Designing a minibinder against a Lactobacillaceae thioredoxin

The target is a thioredoxin from Lactobacillaceae, a member of a family of small redox proteins.

Target sequence: MKGGVHMAVLEVTDQNFADETGTGLTVTNFHATWCGSCQMMTPIISKLAEEMNGTVKFANMDMDQNPYVARYYGIKSLPTMLVRRDGKVVKIIVGVRSVSRLRAEIKQLE

Starting binder, a helical protein of 70 residues: SEEERVAEQALFGLARGIPAAEVERRLREHPAALDRAQEHVDHVRRQGIRDRGLQEAARRLARILRRLRR

The two are predicted to dock like this:
């Protein structure tokens, strides 16, 4: 149920990654429960998802529960944000980013 | 694009255990996706990805693509 005032950022899986992130400019934030710094990205991703709603789609992906996409793209450290345009990788952002820094990096790719 | 989506689903679906016949049917219905699917096979092979599921999926997808391109 995604309507109303604030949109939750979709948690994608190996099953639906292609469907949910294969069109347009998308940012997939890879995380895992053992990754303490990944929690810092959760509110940052949520904030940008609201700011860029309609132009950039954000998703979260647990790499332990969903190994195939992460392994296919060589995700080795967390957090990592995989940026794709129409299904093709345009940038891989490794490590925590502030909201302002991540916003700037994504804007350069628009 | 639908082609990129279908091609990715072919590889990741095989890795997750979707039957090869179903993947082949989908690709037959979307012939524009065949080149992209081949690019995914080549990526798994050339990047040395050691995941056994992805390697087996790439092998199965390559066989499907050879059949469809005859």
């Amino acid at each position: 149920m995604k309507g109303g005032v604030h949109m939750a950022v979709l948690e994608v899986t190996d099953q639906n990654f292609a469907d949910e992130t294969g069109t347009g400019l998308t940012v997939t934030n890879f995380h895992a429960t053992w990754c303490g710094s990944c929690q810092m990205m959760t509110p940052i991703i949520s904030k940008l998802a609201e700011e860029m709603n309609g132009t950039v789609k954000f998703a979260n992906m647990d790499m332990d529960q969903n190994p195939y996409v992460a392994r296919y793209y060589g995700i080795k450290s967390l957090p990592t944000m995989l940026v794709r345009r129409d299904g093709k990788v345009v940038k891989i952002i490794v490590g925590v980013r502030s909201v302002s820094r991540l916003r700037a990096e994504i804007k350069q790719l628009e | 694009s639908e082609e990129e989506r279908v091609a990715e689903q072919a590889l990741f679906g095989l890795a997750r255990g979707i039957p090869a016949a179903e993947v082949e049917r989908r690709l037959r219905e979307h012939p524009a996706a065949l080149d992209r699917a081949q690019e995914h096979v080549d990526h798994v092979r050339r990047q040395g990805i050691r995941d056994r599921g992805l390697q087996e999926a790439a092998r199965r997808l390559a066989r499907i693509l050879r059949r469809l391109r005859r």

The site on the target includes a helical stretch bearing Tyr68, Val69, Arg71, Tyr72 and Tyr73, a neighboring patch from Asp14 to Thr23, and the strand residues Arg84 and Lys88.

All structures and effects here are computed by modelling the interface, and none is measured. Each mutant is compared with its parent, the best design up to that point, and every mutation is in the binder.

Problem: What happens with leucine in place of Gln9, glycine in place of Arg16 and aspartate in place of Leu54?

Solution: The combination is predicted to be damaging, and the parent stays. The mutant cannot be placed reliably on the target. In the parent, Gln9 hydrogen-bonds to target Asp19, Arg16 lies against target Asp14, Gln15 and Tyr68, and Leu54 nestles among target Tyr68, Arg71 and Tyr72. A charge beside those rings could be costly, but any of the mutations may be responsible.

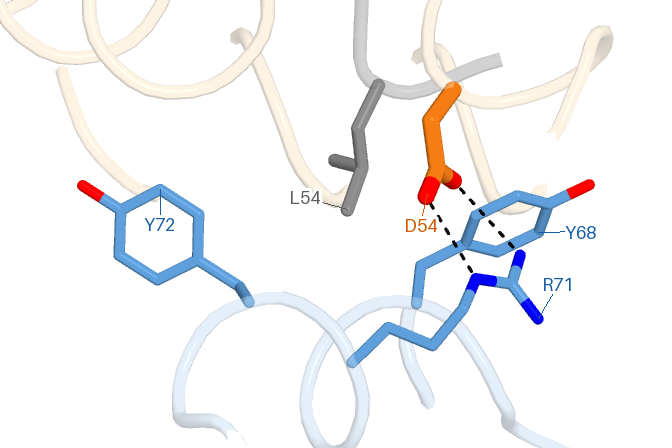
Aspartate in place of Leu54 near target Tyr68, Arg71 and Tyr72, with the old side chain gray, the new one orange and target residues blue. Dashes in these pictures mark polar contacts in a single prediction; a bond that most other predictions lack is treated as absent in the text.

Problem: How does arginine in place of Ile18 fare?

Solution: Predicted binding is essentially unchanged, so the parent is kept. Neither side chain at this loop position makes lasting contact with the target, which probably explains the indifference.

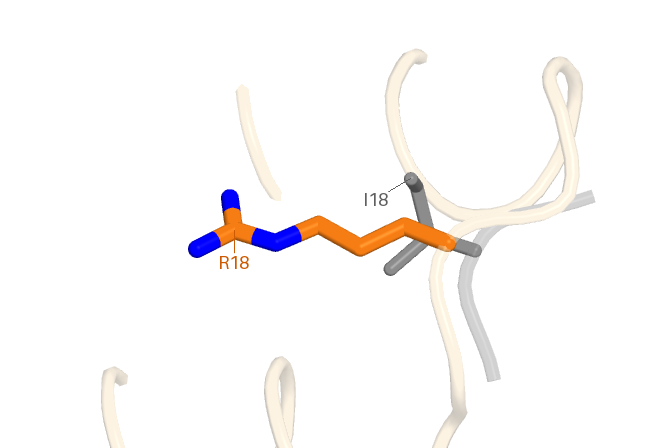
Arginine in place of Ile18, with no target residue near enough to draw.

Problem: What does arginine in place of His40 do?

Solution: The modelled interface improves, and this mutant becomes the parent. In helix 3, histidine touches and hydrogen-bonds to target Tyr72, whereas the longer arginine bonds to both Tyr72 and Tyr73. The extra reach seems to outweigh the like charge of target Arg84 nearby. Binder Arg16 also gains a salt bridge to target Asp14.

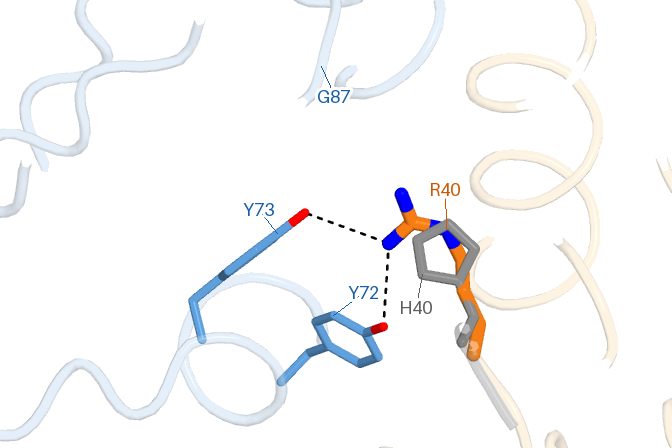
Arginine in place of His40, with target Tyr72, Tyr73 and Gly87.

Problem: What follows from glutamate in place of Arg5?

Solution: This is predicted to weaken binding greatly and is dropped. Arg5, in helix 1, touches target Ala18 and forms a salt bridge with Asp19. The mutant has no dependable bound arrangement, plausibly because attraction to Asp19 turns into repulsion.

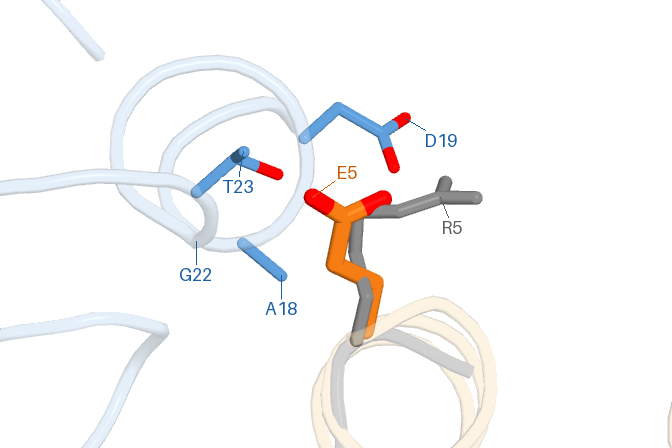
Glutamate in place of Arg5, overlaid on the parent's pose by target Ala18, Asp19, Gly22 and Thr23.

Problem: What about glutamine in place of Glu8, tyrosine in place of Phe12 and methionine in place of Arg40?

Solution: Together they are expected to hurt badly, and the parent stands. The model cannot settle on a complex. Glutamine lacks the charge for Glu8's salt bridge to target Arg84, and methionine cannot reproduce Arg40's hydrogen bonds. Tyrosine adds a hydroxyl where Phe12 meets target Tyr68, Val69 and Tyr72. These possible costs cannot be separated.

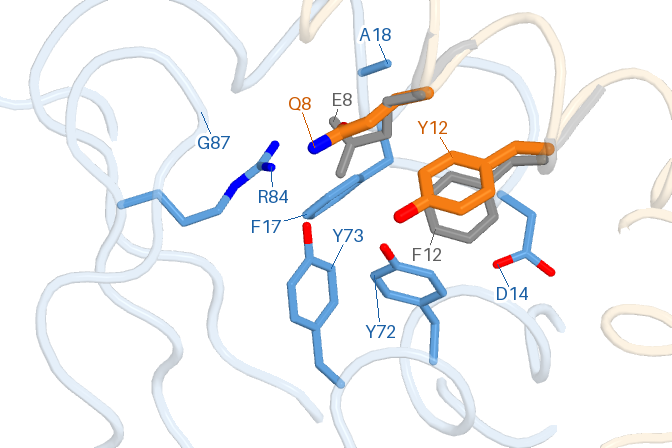
Tyrosine in place of Phe12 and glutamine in place of Glu8, overlaid on the parent's pose near target Phe17, Tyr72, Tyr73 and Arg84.

Problem: How does the design respond to serine in place of Asp51?

Solution: The mutation is predicted to be advantageous and is carried forward. The loop aspartate rests against target Tyr68 and forms a salt bridge with Arg71, while serine only brushes both. Binder Ile49 now reaches target Arg71. Perhaps a small neutral residue lets the loop settle better, so giving up a salt bridge can pay.

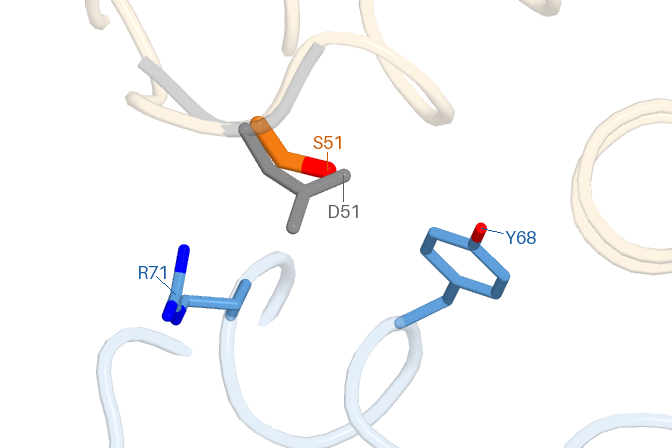
Serine in place of Asp51, beside target Tyr68 and Arg71.

Problem: What is the effect of isoleucine in place of Ala15?

Solution: The modelled interface deteriorates sharply, so alanine stays. Both residues touch target Tyr68 from helix 1, but with isoleucine, binder Arg16 leaves that ring for target Gln15. The branched side chain may be too bulky for so close an approach.

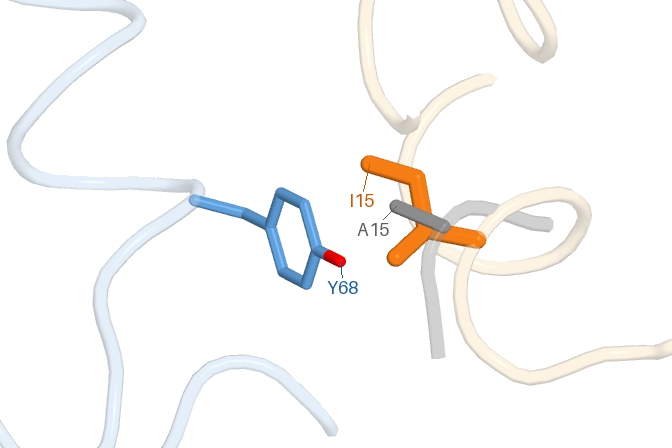
Isoleucine in place of Ala15, next to target Tyr68.

Problem: What comes of glutamate in place of Arg5, isoleucine in place of Glu8 and phenylalanine in place of Arg16?

Solution: Predicted binding is greatly reduced, and the parent is retained. No trustworthy complex emerges. The original residues form salt bridges with target Asp19, Arg84 and Asp14, respectively, and none of the replacements can. Glu5 is already very harmful alone, so this says little about the other two.

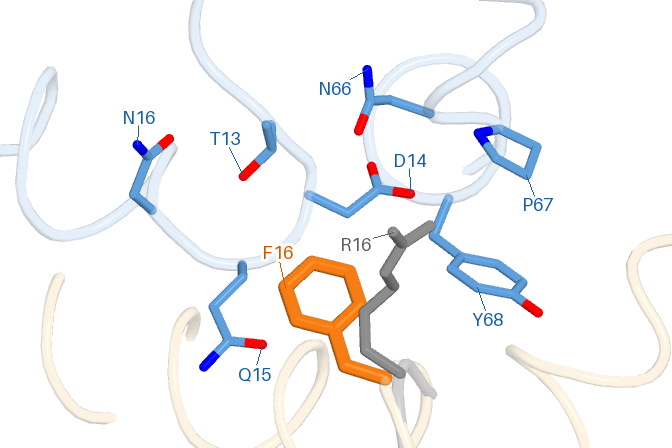
Phenylalanine in place of Arg16, overlaid on the parent's pose near target Asp14, Gln15 and Tyr68.

Problem: What does valine in place of Ile18 bring?

Solution: It is predicted to strengthen binding and joins the parent. Isoleucine now grazes target Gln15, while valine makes no persistent contact. The benefit may be indirect, since the backbone of binder Ala15 gains a hydrogen bond to target Tyr68 and binder Arg16 meets target Gln15.

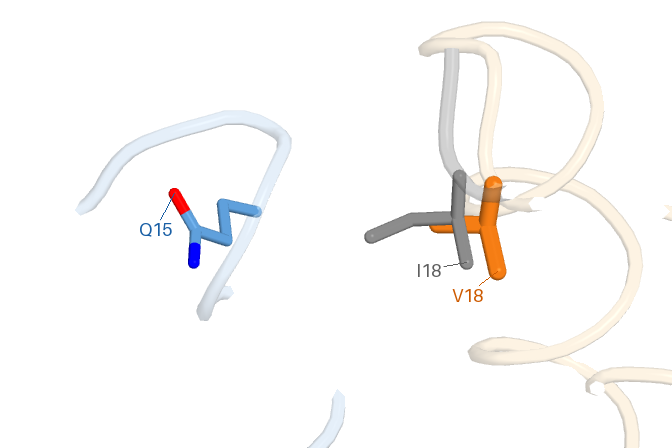
Valine in place of Ile18, near target Gln15.

Problem: How do isoleucine in place of Arg40, valine in place of Ile49 and methionine in place of Leu54 perform?

Solution: The set is predicted to be very damaging and is discarded. Ile40 still touches target Tyr72 but cannot hydrogen-bond to it or Tyr73. Val49 loses target Tyr72, and Met54 loses target Arg71. Each mutation thins the contacts with this helix, and the losses may add up.

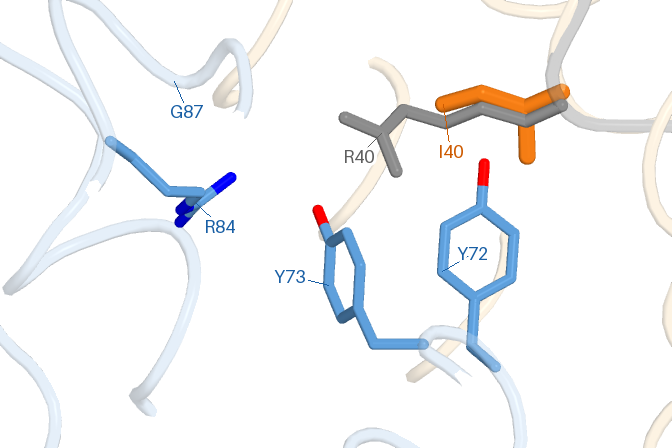
Isoleucine in place of Arg40, with target Tyr72, Tyr73, Arg84 and Gly87.

Problem: What results from tyrosine in place of Gln9, glutamine in place of Arg16 and aspartate in place of Arg36?

Solution: The modelled interface deteriorates severely, leaving the parent in place. Tyr9 gives up the hydrogen bond to target Asp19, Gln16 no longer reaches target Tyr68, and binder Ala15 loses its backbone bond to that tyrosine. Asp36 removes a like charge near target Lys88 but gains no partner. No single cause is isolated.

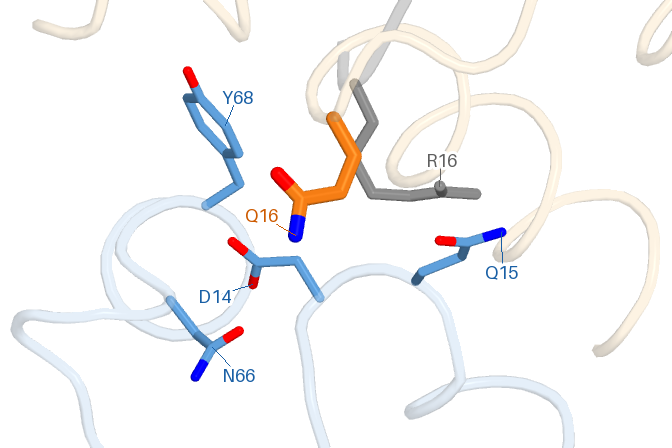
Glutamine in place of Arg16, with target Asp14, Gln15, Asn66 and Tyr68.

Problem: What happens with arginine in place of Leu54?

Solution: This is expected to hurt greatly, so leucine remains. The mutant finds no reliable placement. From helix 4, leucine contacts target Tyr68, Arg71 and Tyr72. Arginine would bring a long, positive side chain beside Arg71, into a spot that seems to prefer compact hydrophobic packing.

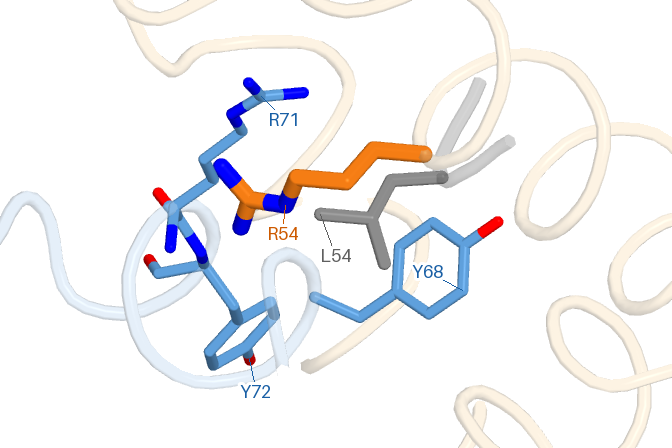
Arginine in place of Leu54, overlaid on the parent's pose by target Tyr68, Arg71 and Tyr72.

Problem: How does tyrosine in place of Ala15 fare?

Solution: Predicted binding is much reduced, and the mutation is dropped. Alanine sits close enough to target Tyr68 for a backbone hydrogen bond, whereas the mutant yields no convincing complex. As with isoleucine, lack of room is the likely reason.

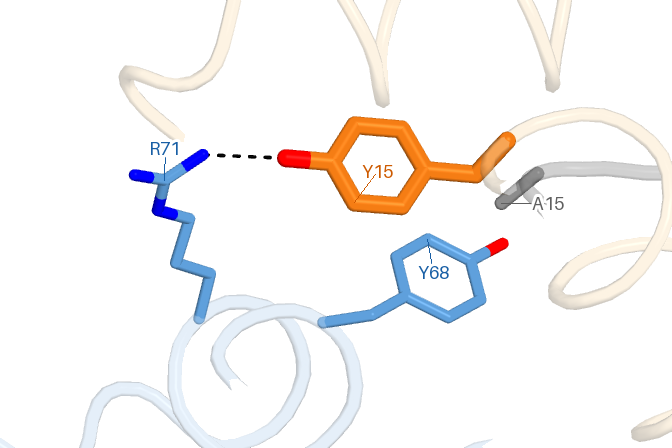
Tyrosine in place of Ala15, with target Tyr68 and Arg71.

Problem: What about lysine in place of Arg40, glutamine in place of Arg50 and proline in place of Leu54?

Solution: These are predicted to weaken binding drastically, and the parent is kept. How the mutant would bind is uncertain. Lysine lacks the forked tip with which Arg40 can bond to target Tyr72 and Tyr73, and proline may distort helix 4 while removing leucine's packing. Arg50 only skims target Arg71, but blame cannot be assigned.

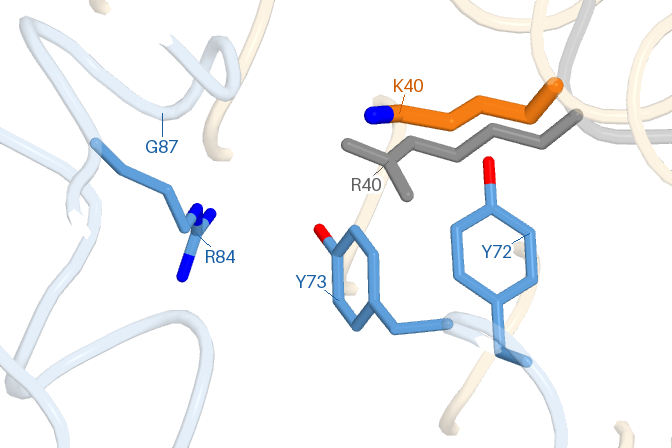
Lysine in place of Arg40, with target Tyr72, Tyr73, Arg84 and Gly87.

Problem: What follows from alanine in place of Arg16, valine in place of Gln47 and aspartate in place of Arg50?

Solution: The modelled interface improves greatly, and all three enter the parent. Ala16 keeps target Asp14 and Gln15 but releases Tyr68, and position 47 stays clear of the target. Asp50 makes a backbone hydrogen bond with target Arg71, and its negative charge may suit that neighbor. Binder Phe12 trades target Tyr68 for Phe17 and Tyr73. The credit belongs to the set.

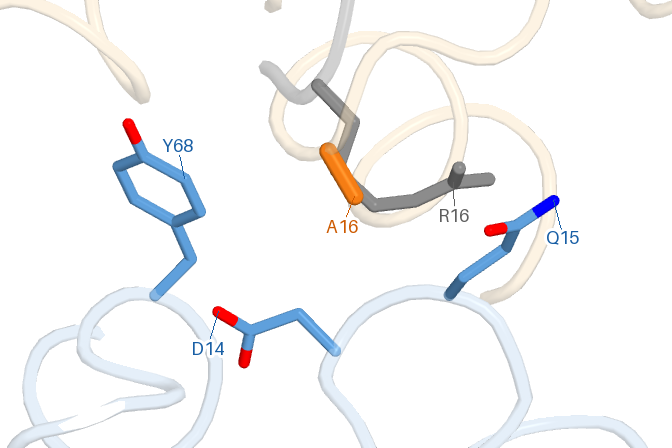
Alanine in place of Arg16, with target Asp14, Gln15 and Tyr68.

Problem: What comes of asparagine in place of Arg5, tryptophan in place of Gln9 and glutamate in place of Arg45?

Solution: The combination is expected to help and is adopted. Asn5 gives up the salt bridge to target Asp19 and rests against Gly22. Trp9 loses a hydrogen bond to the backbone of target Gln15 and makes only light contacts, while position 45 stays off the interface. Binder Phe12 regains target Tyr68, though the contacts do not clearly explain the gain. Position 5 evidently need not be positive in this setting.

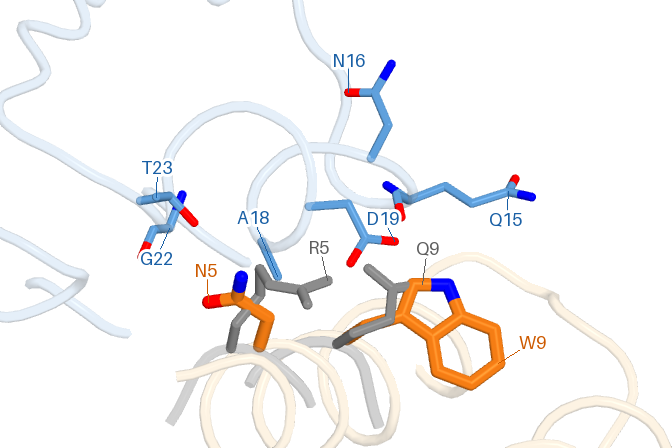
Asparagine in place of Arg5 and tryptophan in place of Gln9, near target Gln15, Ala18, Asp19 and Gly22.

This mutant is the best design overall, with a confidently modelled interface and predicted binding far better than at the start.

Final sequence: SEEENVAEWALFGLAAGVPAAEVERRLREHPAALDRAQERVDHVERVGIDSRGLQEAARRLARILRRLRR

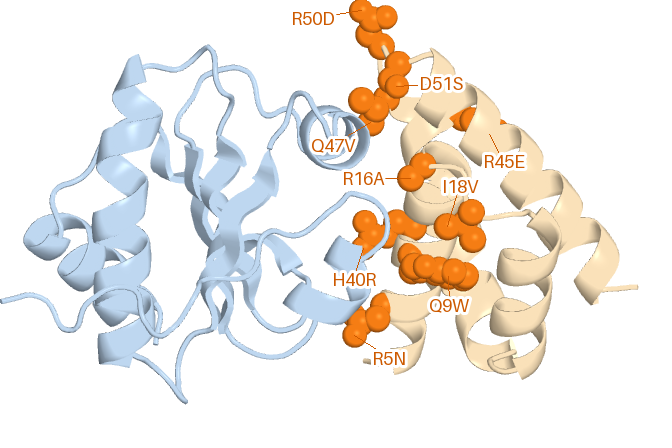
The final complex, with the target pale blue, the binder pale orange and side chains that differ from the start as orange spheres.

The predictions favor a binder that covers the target's tyrosines with well-fitted hydrophobic side chains. Binder Phe12 spans target Phe17, Tyr68, Val69, Tyr72 and Tyr73, while binder Leu11, His43, Val44, Ile49 and Leu54 surround Tyr72. Polar support comes from binder Arg40, bonding to target Tyr72 and Tyr73, and binder Glu8, pairing with target Arg84, although Glu8 and Phe12 are never mutated alone. Binder Arg26 supplies a salt bridge to target Asp19.

On the binder, the predictions also favor alanine at 15, valine at 18 and a small neutral residue at 51, with Ala16 and Asp50 supported only as part of a set. They argue against bulk at 15, a charge in place of Leu54, and a negative residue at 5 facing target Asp19.